Binder designs against a PAS domain-containing protein

The target is a PAS domain-containing protein from Alphaproteobacteria.

Target sequence: MSEHPSIARTREILAVAQDDDLRELLRYWLALHPAARLPERAAFDPLAVPMALPRLVLTEVERDPYRFRVRVMGTAIVTAFGADFTGRYLDEVLPDFESDYSYLHRVEVVETGMPNYRHGDARMSFKLDFAPLERVYLPFASDGERVDMILAMAVYLARHPPAAGRALRRSVPHRVGGMPPR

Starting minibinder: MRRRRRRRRVKVRLEEISRDPRTGESLYKVYIRAEDGNESTIYLRGELPEVLETLRDFLGVDDLEIELIKR

The two are predicted to dock like this:
């Protein structure tokens, strides 16, 4: 029996993923696999998972060197980052991108053909007030093997500071995706 | 790129957010209505013909009903 290893990895992710919409995207993407192959992007119907659209980033994969160009960026992601990156390469808009998990895990997806999942609590270093991030990177391959697109879905878990705590949060520097404060 | 086109009509509304005069490209906010009435939003960037083709490819449809929102 042969099936693409992304299928087993996706089942592992489903066993721990928490957000219902992210789980629905995962189940849909899992069902798209042809025998022993990755799904092609064209087989993915965004209207089958409309809840994902505002929270996705679709990137094209280039190699030698690895670069990821944003083709589609959901409005909730733009709100969370405070900037729109559509049409841009991630290395052009994210400082120190090649040291970031966003890069390292995307390269791993390209090289293995397996989805990548991360659930983060609060940022570990200096940030006390940002919402946890849950997200997946899902590969597509038009030939079933060579990853040429990655679909990301990111969920910022709802977190509301207490009313009394707003002044404290005003004093904490905010960083997004490795960008230094000015 | 191999296209897969579904036989359905999809209504989208496009709002031009900004235009880069050096490239002629615009940022569009795209409102996509699902069959259940929910509306989802994404951004696309490019000249309008490119944006529409990207949208046709993304949604997998030939039949787009397009409304341009003027600001």
């Amino acid at each position: 029996m042969s099936e693409h290893p992304s299928i087993a990895r996706t089942r592992e992710i489903l066993a721990v993923a928490q957000d219902d919409d992210l789980r629905e995207l995962l189940r849909y993407w899992l069902a798209l696999h042809p025998a022993a192959r990755l799904p092609e992007r064209a087989a993915f119907d965004p209207l089958a998972v409309p809840m994902a659209l505002p929270r996705l980033v679709l990137t094209e994969v280039e190699r030698d060197p690895y670069r990821f160009r944003v083709r589609v960026m959901g409005t909730a992601i733009v709100t969370a980052f405070g900037a729109d990156f559509t049409g841009r390469y991630l290395d052009e808009v994210l400082p120190d991108f090649e040291s970031d998990y966003s890069y390292l895990h995307r390269v791993e997806v390209v090289e293995t053909g397996m989805p990548n999942y991360r659930h983060g609590d609060a940022r570990m270093s200096f940030k006390l007030d940002f919402a946890p991030l849950e997200r997946v990177y899902l590969p597509f391959a038009s030939d079933g093997e060579r990853v040429d697109m990655i679909l990301a879905m990111a969920v910022y878990l709802a977190r509301h500071p207490p009313a009394a705590g707003r002044a404290l949060r005003r004093s904490v520097p905010h960083r997004v995706g490795g960008m230094p404060p000015r | 790129m191999r296209r897969r086109r579904r036989r359905r009509r999809v209504k989208v509304r496009l709002e031009e957010i900004s235009r880069d005069p050096r490239t002629g490209e615009s940022l569009y906010k795209v409102y996509i209505r699902a069959e259940d009435g929910n509306e989802s939003t994404i951004y696309l960037r490019g000249e309008l013909p490119e944006v529409l083709e990207t949208l046709r490819d993304f949604l997998g449809v030939d039949d787009l009903e397009i409304e341009l929102i003027k600001r």

Every structure and binding outcome described here comes from computation, not experiment.

1. The binder is modified by swapping Arg45 to Glu, and its predicted affinity falls. On the binder's third strand, the arginine forms a salt bridge with target Asp84 and rests against Thr86. The variant has no reliable modelled pose, perhaps because glutamate turns that attraction into repulsion. The starting design stays.

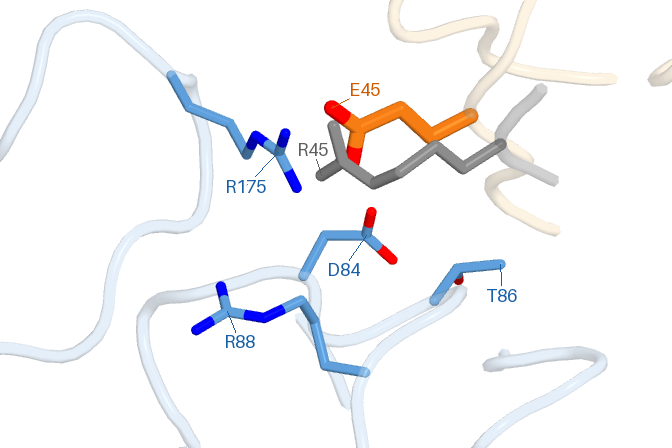
Arg45 to Glu near target Asp84 and Thr86, with the old side chain gray, the new one orange and target residues blue. In every panel, a dashed line is a polar contact in that particular model; the text goes by what most predictions agree on, which may be fewer bonds.

2. The verdict on Phe58 to Arg is greatly reduced predicted binding. This ring on the binder's helix nestles among target Pro46, Leu53, Leu58 and Val72. A charged group probably suits that nonpolar patch poorly, and the variant cannot be placed with confidence. Phe58 is kept.

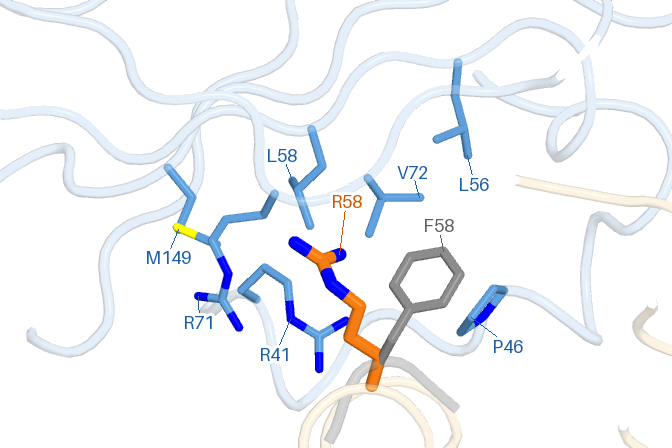
Phe58 to Arg, overlaid on the earlier pose, near target Pro46, Leu58 and Val72.

3. Once Tyr43 to Leu is introduced, the modelled interaction stays about the same. Either residue on the third strand makes a main-chain hydrogen bond with target Met73 and touches Thr75 and Val78; leucine also reaches Asp84. The aromatic ring seems dispensable in this setting, but the swap is not adopted.

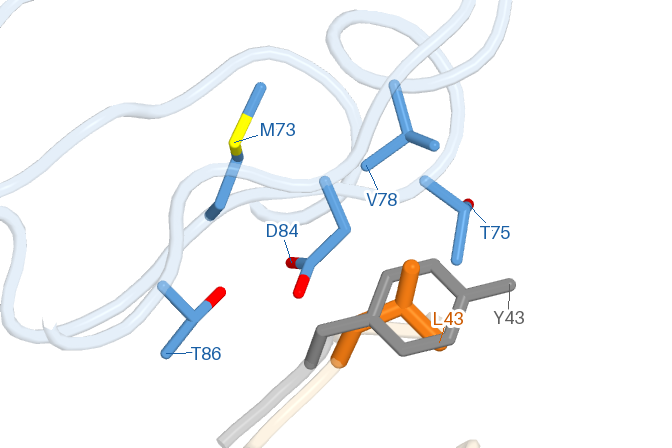
Tyr43 to Leu beside target Met73, Thr75, Val78 and Asp84.

4. With Ile42 to Tyr and Arg45 to Leu together, predicted affinity drops sharply. Binder Ile42 had fitted against target Leu53, Val72 and Gly74, where tyrosine may be too bulky, while leucine at 45 cannot pair with target Asp84. No dependable pose emerges, and neither third-strand swap can be blamed alone. Both are dropped.

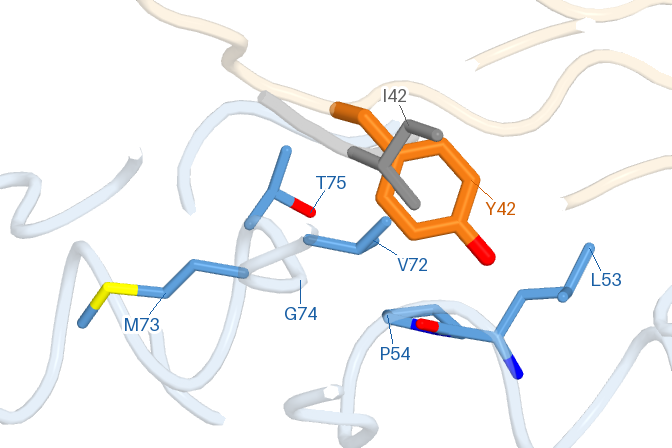
Ile42 to Tyr near target Leu53, Val72 and Gly74.

5. For Phe58 to Thr, the prediction is much weaker binding, with no trustworthy pose. Threonine is uncharged but small and polar, and is unlikely to cover the target's patch from Pro46 to Val72. Taken with the arginine result, this suggests the position needs a large hydrophobic side chain. The starting design remains the best design so far.

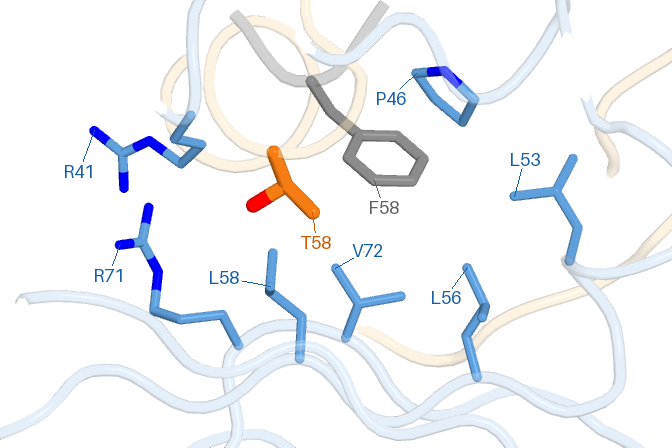
Phe58 to Thr among target Pro46, Leu53, Leu58 and Val72.

6. Once Ala34 to Leu is introduced, the modelled interaction strengthens. This binder loop residue touches target Pro50 before and after, and the larger side chain plausibly covers more of the proline ring. Binder Ser40 loses its contact with target Pro54, but this becomes the best design so far.

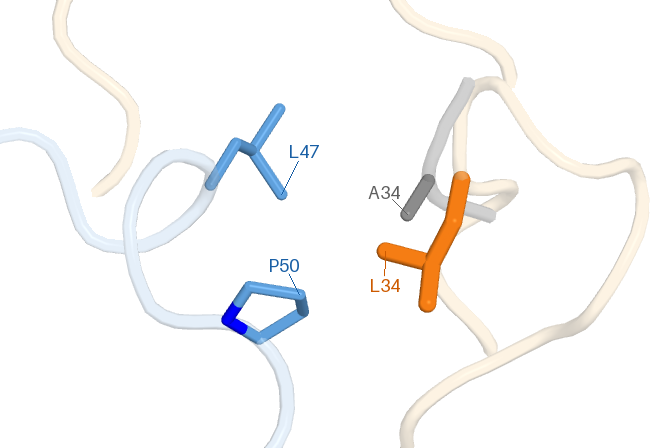
Ala34 to Leu near target Leu47 and Pro50.

7. The binder takes Tyr31 to His, and its predicted affinity falls. Neither side chain, on the second strand, has a lasting contact with the target, so the contacts do not explain the loss. An effect on the binder's own fold is possible. Tyr31 stays.

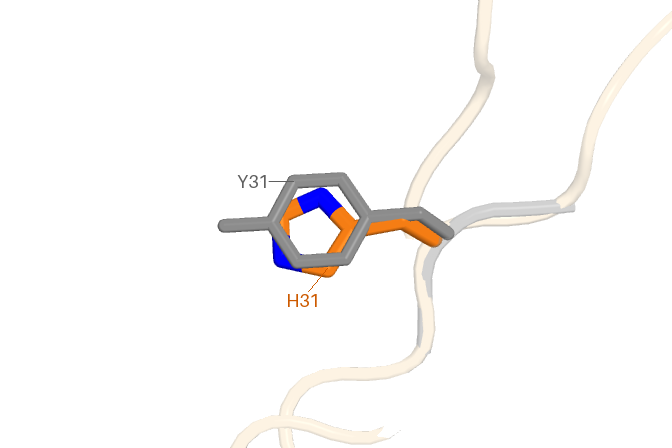
Tyr31 to His, with no target residue close enough to draw.

8. The verdict on Asp57 to Phe is reduced predicted binding. This helix position keeps its main-chain hydrogen bond to target Arg41, and the ring adds contacts with Arg41, Arg71 and Met149. Binder Phe58 also gains a bond to Arg41, but Ile42 loses touch with target Leu53. That loss, or removing an acid near two arginines, may outweigh the additions. The swap is discarded.

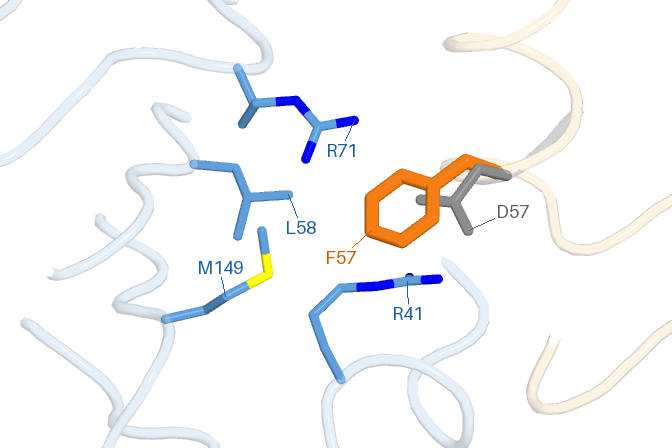
Asp57 to Phe near target Arg41, Arg71 and Met149.

9. Once Ser40 to Pro is in place, the computed interaction strengthens. The loop gives up a hydrogen bond to the backbone of target Pro50, but now lies against Pro54 as well as Leu53. Binder Thr41 gains a main-chain pairing with target Thr75, and Arg45 a hydrogen bond to the backbone of target Thr86. Proline may both suit the nonpolar surface and steady the entry to the third strand. This is now the best design so far.

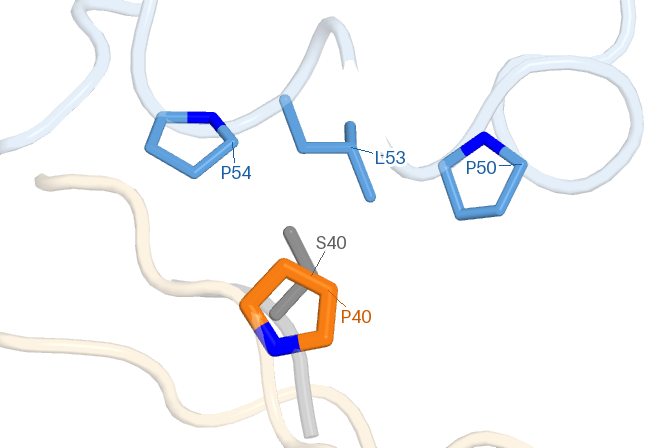
Ser40 to Pro beside target Pro50, Leu53 and Pro54.

10. The binder is modified by Met1 to Asn, and its predicted affinity holds roughly steady. The terminal methionine touches target Met149, whereas asparagine finds no regular partner. That contact appears to be worth little. The swap is not carried forward.

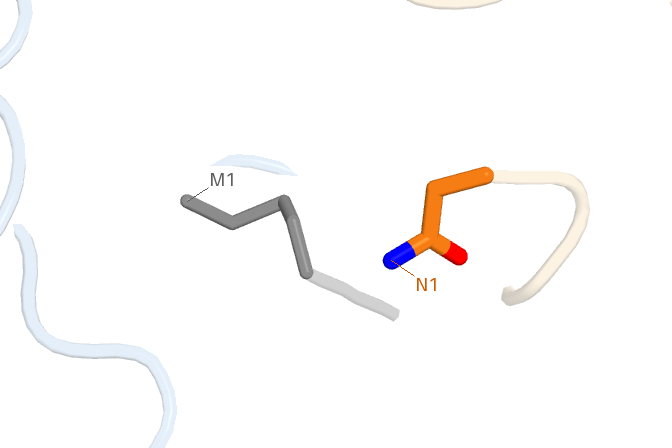
Met1 to Asn, with the old binder overlaid on the new pose and no target residue near enough to draw.

11. The verdict on Arg6 to Ile is far weaker predicted binding. From the binder's N-terminal loop, arginine forms a salt bridge with target Asp45 and hydrogen bonds to the backbone of Ala42 and Ala43. Isoleucine only grazes Asp45. Its side chain has neither charge nor hydrogen-bond donors, which likely explains the drop. Arg6 is retained.

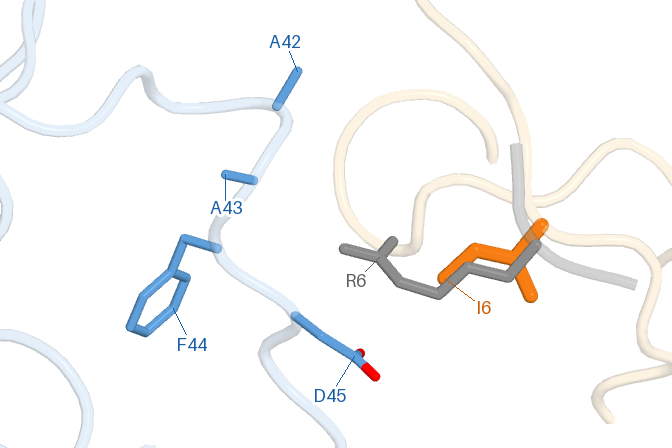
Arg6 to Ile near target Ala42, Ala43 and Asp45.

12. Once Leu27 to Asp and Thr41 to Ser are introduced, the modelled interaction strengthens. On the third strand, serine keeps threonine's hydrogen bonds with target Thr75 but loses the packing. On the second, Asp27 still touches target Asp84, now placing like charges together.

Binder Arg45 loses its salt bridge to Asp84 and now bonds to target Thr86 through its own backbone. Meanwhile, binder Ile32 gains contact with target Leu53, and Tyr43 with Asp84. These mixed changes do not clearly explain the gain, and neither swap can take sole credit. Both enter the best design so far.

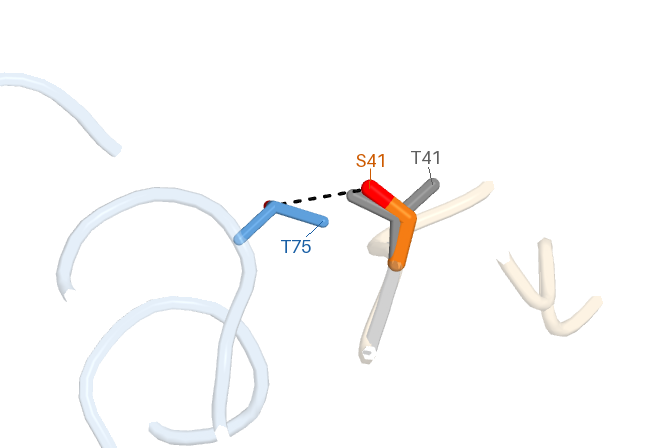
Thr41 to Ser beside target Thr75.

13. With Leu59 to Glu, the binder's predicted affinity falls steeply. The leucine, on the binder's helix, lies against target Leu47. Glutamate would put a charge on that greasy contact, a likely reason the variant has no convincing pose. Leu59 stays.

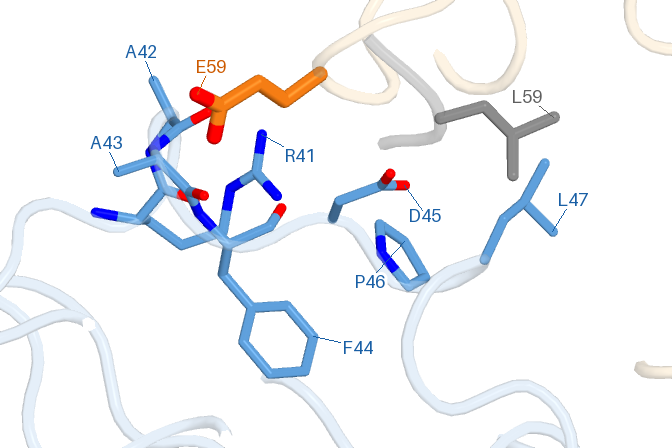
Thr-free view of Leu59 to Glu, overlaid on the earlier pose, near target Pro46 and Leu47.

14. The verdict on Thr54 to Asp is essentially unchanged predicted binding. On the helix, threonine only brushes target Arg71, while aspartate forms a salt bridge with it. Binder Ile32 also loses contact with target Leu53, which may offset any benefit. The swap is left out.

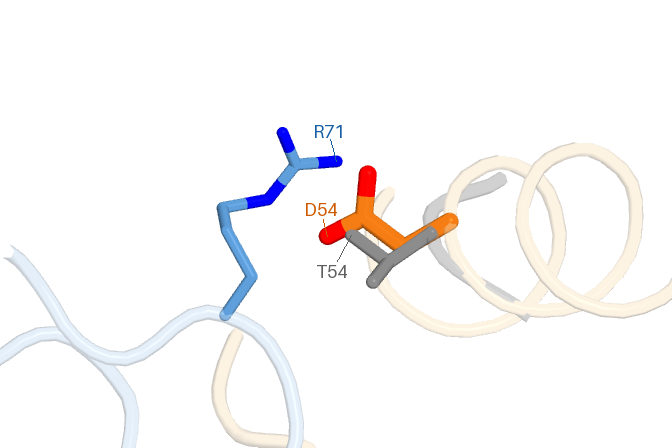
Thr54 to Asp beside target Arg71.

15. Once Pro40 to Asp and Ile42 to Leu are introduced, the computed interaction weakens greatly. Asp40 keeps target Pro54 but loses Leu53, and Leu42 keeps Val72 but loses Leu53 and Gly74. Binder Ile32 also leaves Leu53, and Lys29 leaves target Thr75. Uncovering Leu53 is a plausible cause, though the two swaps cannot be separated. Neither is kept.

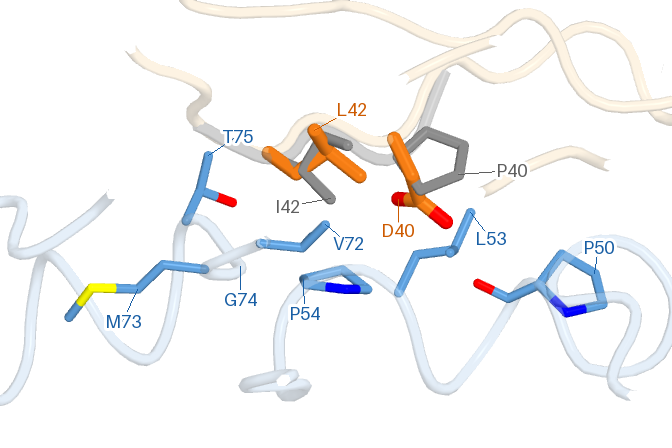
Pro40 to Asp and Ile42 to Leu near target Leu53, Pro54, Val72 and Gly74.

16. The binder takes Arg2 to Asn and Arg4 to Met, and its predicted affinity hardly moves. Position 2 gives up a salt bridge with target Glu40, while position 4 touches Ala43 in addition to Ala42. These N-terminal changes may each be minor, or may cancel out. The best design so far stands.

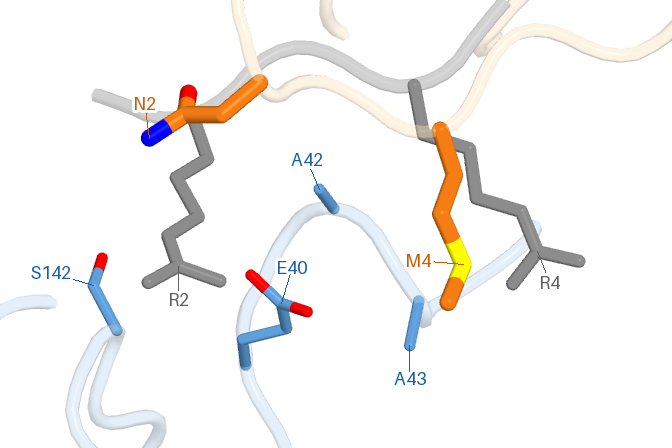
Arg2 to Asn and Arg4 to Met near target Glu40, Ala42 and Ala43.

17. The verdict on Met1 to Tyr with Ile42 to Thr is greatly reduced predicted binding. Position 1 loses only faint contacts with target Arg41 and Met149. Thr42 keeps Val72 and hydrogen-bonds to the backbone of target Met73 and Gly74, but no longer reaches Leu53. Binder Ile32 loses Leu53 too, and Ser41 loses its main-chain pairing with target Thr75. Since position 1 tolerated asparagine, the polar residue at 42 is the likelier cause, though it is not tested alone. Both swaps are dropped.

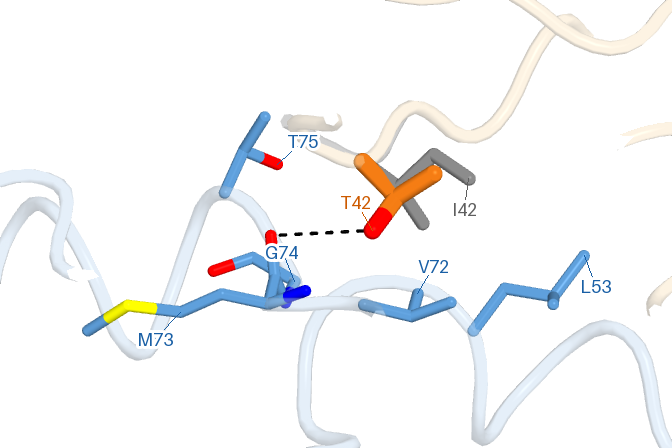
Ile42 to Thr near target Leu53, Val72, Met73 and Gly74.

18. Once Tyr43 to Leu is introduced into the present best design, the modelled interaction weakens. Leucine keeps target Met73, Thr75 and Val78 and adds a main-chain hydrogen bond to Thr86, but loses Asp84. Binder Ile32 no longer touches target Leu53, nor does Arg45 rest on Thr86. The same swap was neutral in design 3, so its effect seems to depend on the surrounding residues. Tyr43 stays.

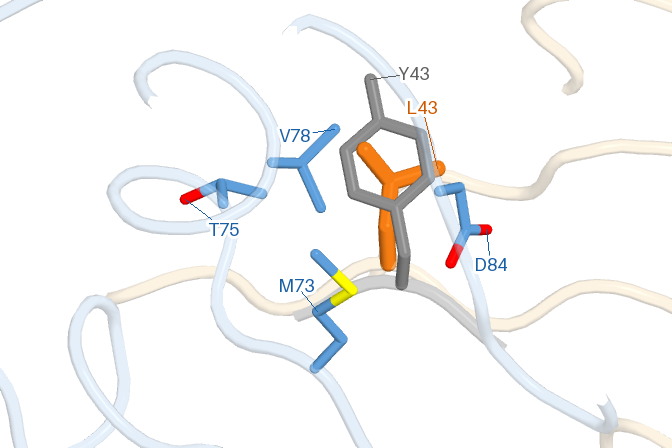
Tyr43 to Leu near target Met73, Thr75, Val78 and Asp84.

The best overall is design 12, which carries Leu27 to Asp, Ala34 to Leu, Ser40 to Pro and Thr41 to Ser. It is predicted to bind far better than the start, with a confidently modelled interface.

Final sequence: MRRRRRRRRVKVRLEEISRDPRTGESDYKVYIRLEDGNEPSIYLRGELPEVLETLRDFLGVDDLEIELIKR

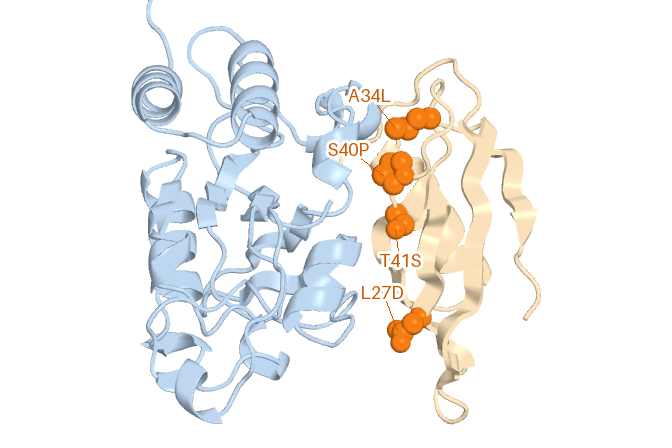
The final complex, with the target pale blue, the binder pale orange and side chains that differ from the start as orange spheres.

The predictions favor a binder that pairs a strand with target Met73 and Thr75 and covers the neighboring nonpolar surface. That means a large hydrophobic residue such as Phe58 against target Pro46, Leu53, Leu56, Leu58 and Val72, with Leu59 on target Leu47, Leu34 on Pro50, and Pro40 on Leu53 and Pro54. Ile42 also looks worth keeping, although it is only ever changed alongside another residue.

Among polar contacts, the predictions favor Arg6, which engages target Asp45 and the nearby backbone. Arginine is preferred over glutamate at binder position 45, even though its salt bridge is absent from the final design. Tyr31, Tyr43 and Asp57 are best left in place, while the binder's extreme N-terminus appears more forgiving.

The main things to avoid are charged or small polar residues on the hydrophobic contacts, and swaps that pull the binder off target Leu53. An added salt bridge or extra packing at the edge does not by itself improve predicted binding.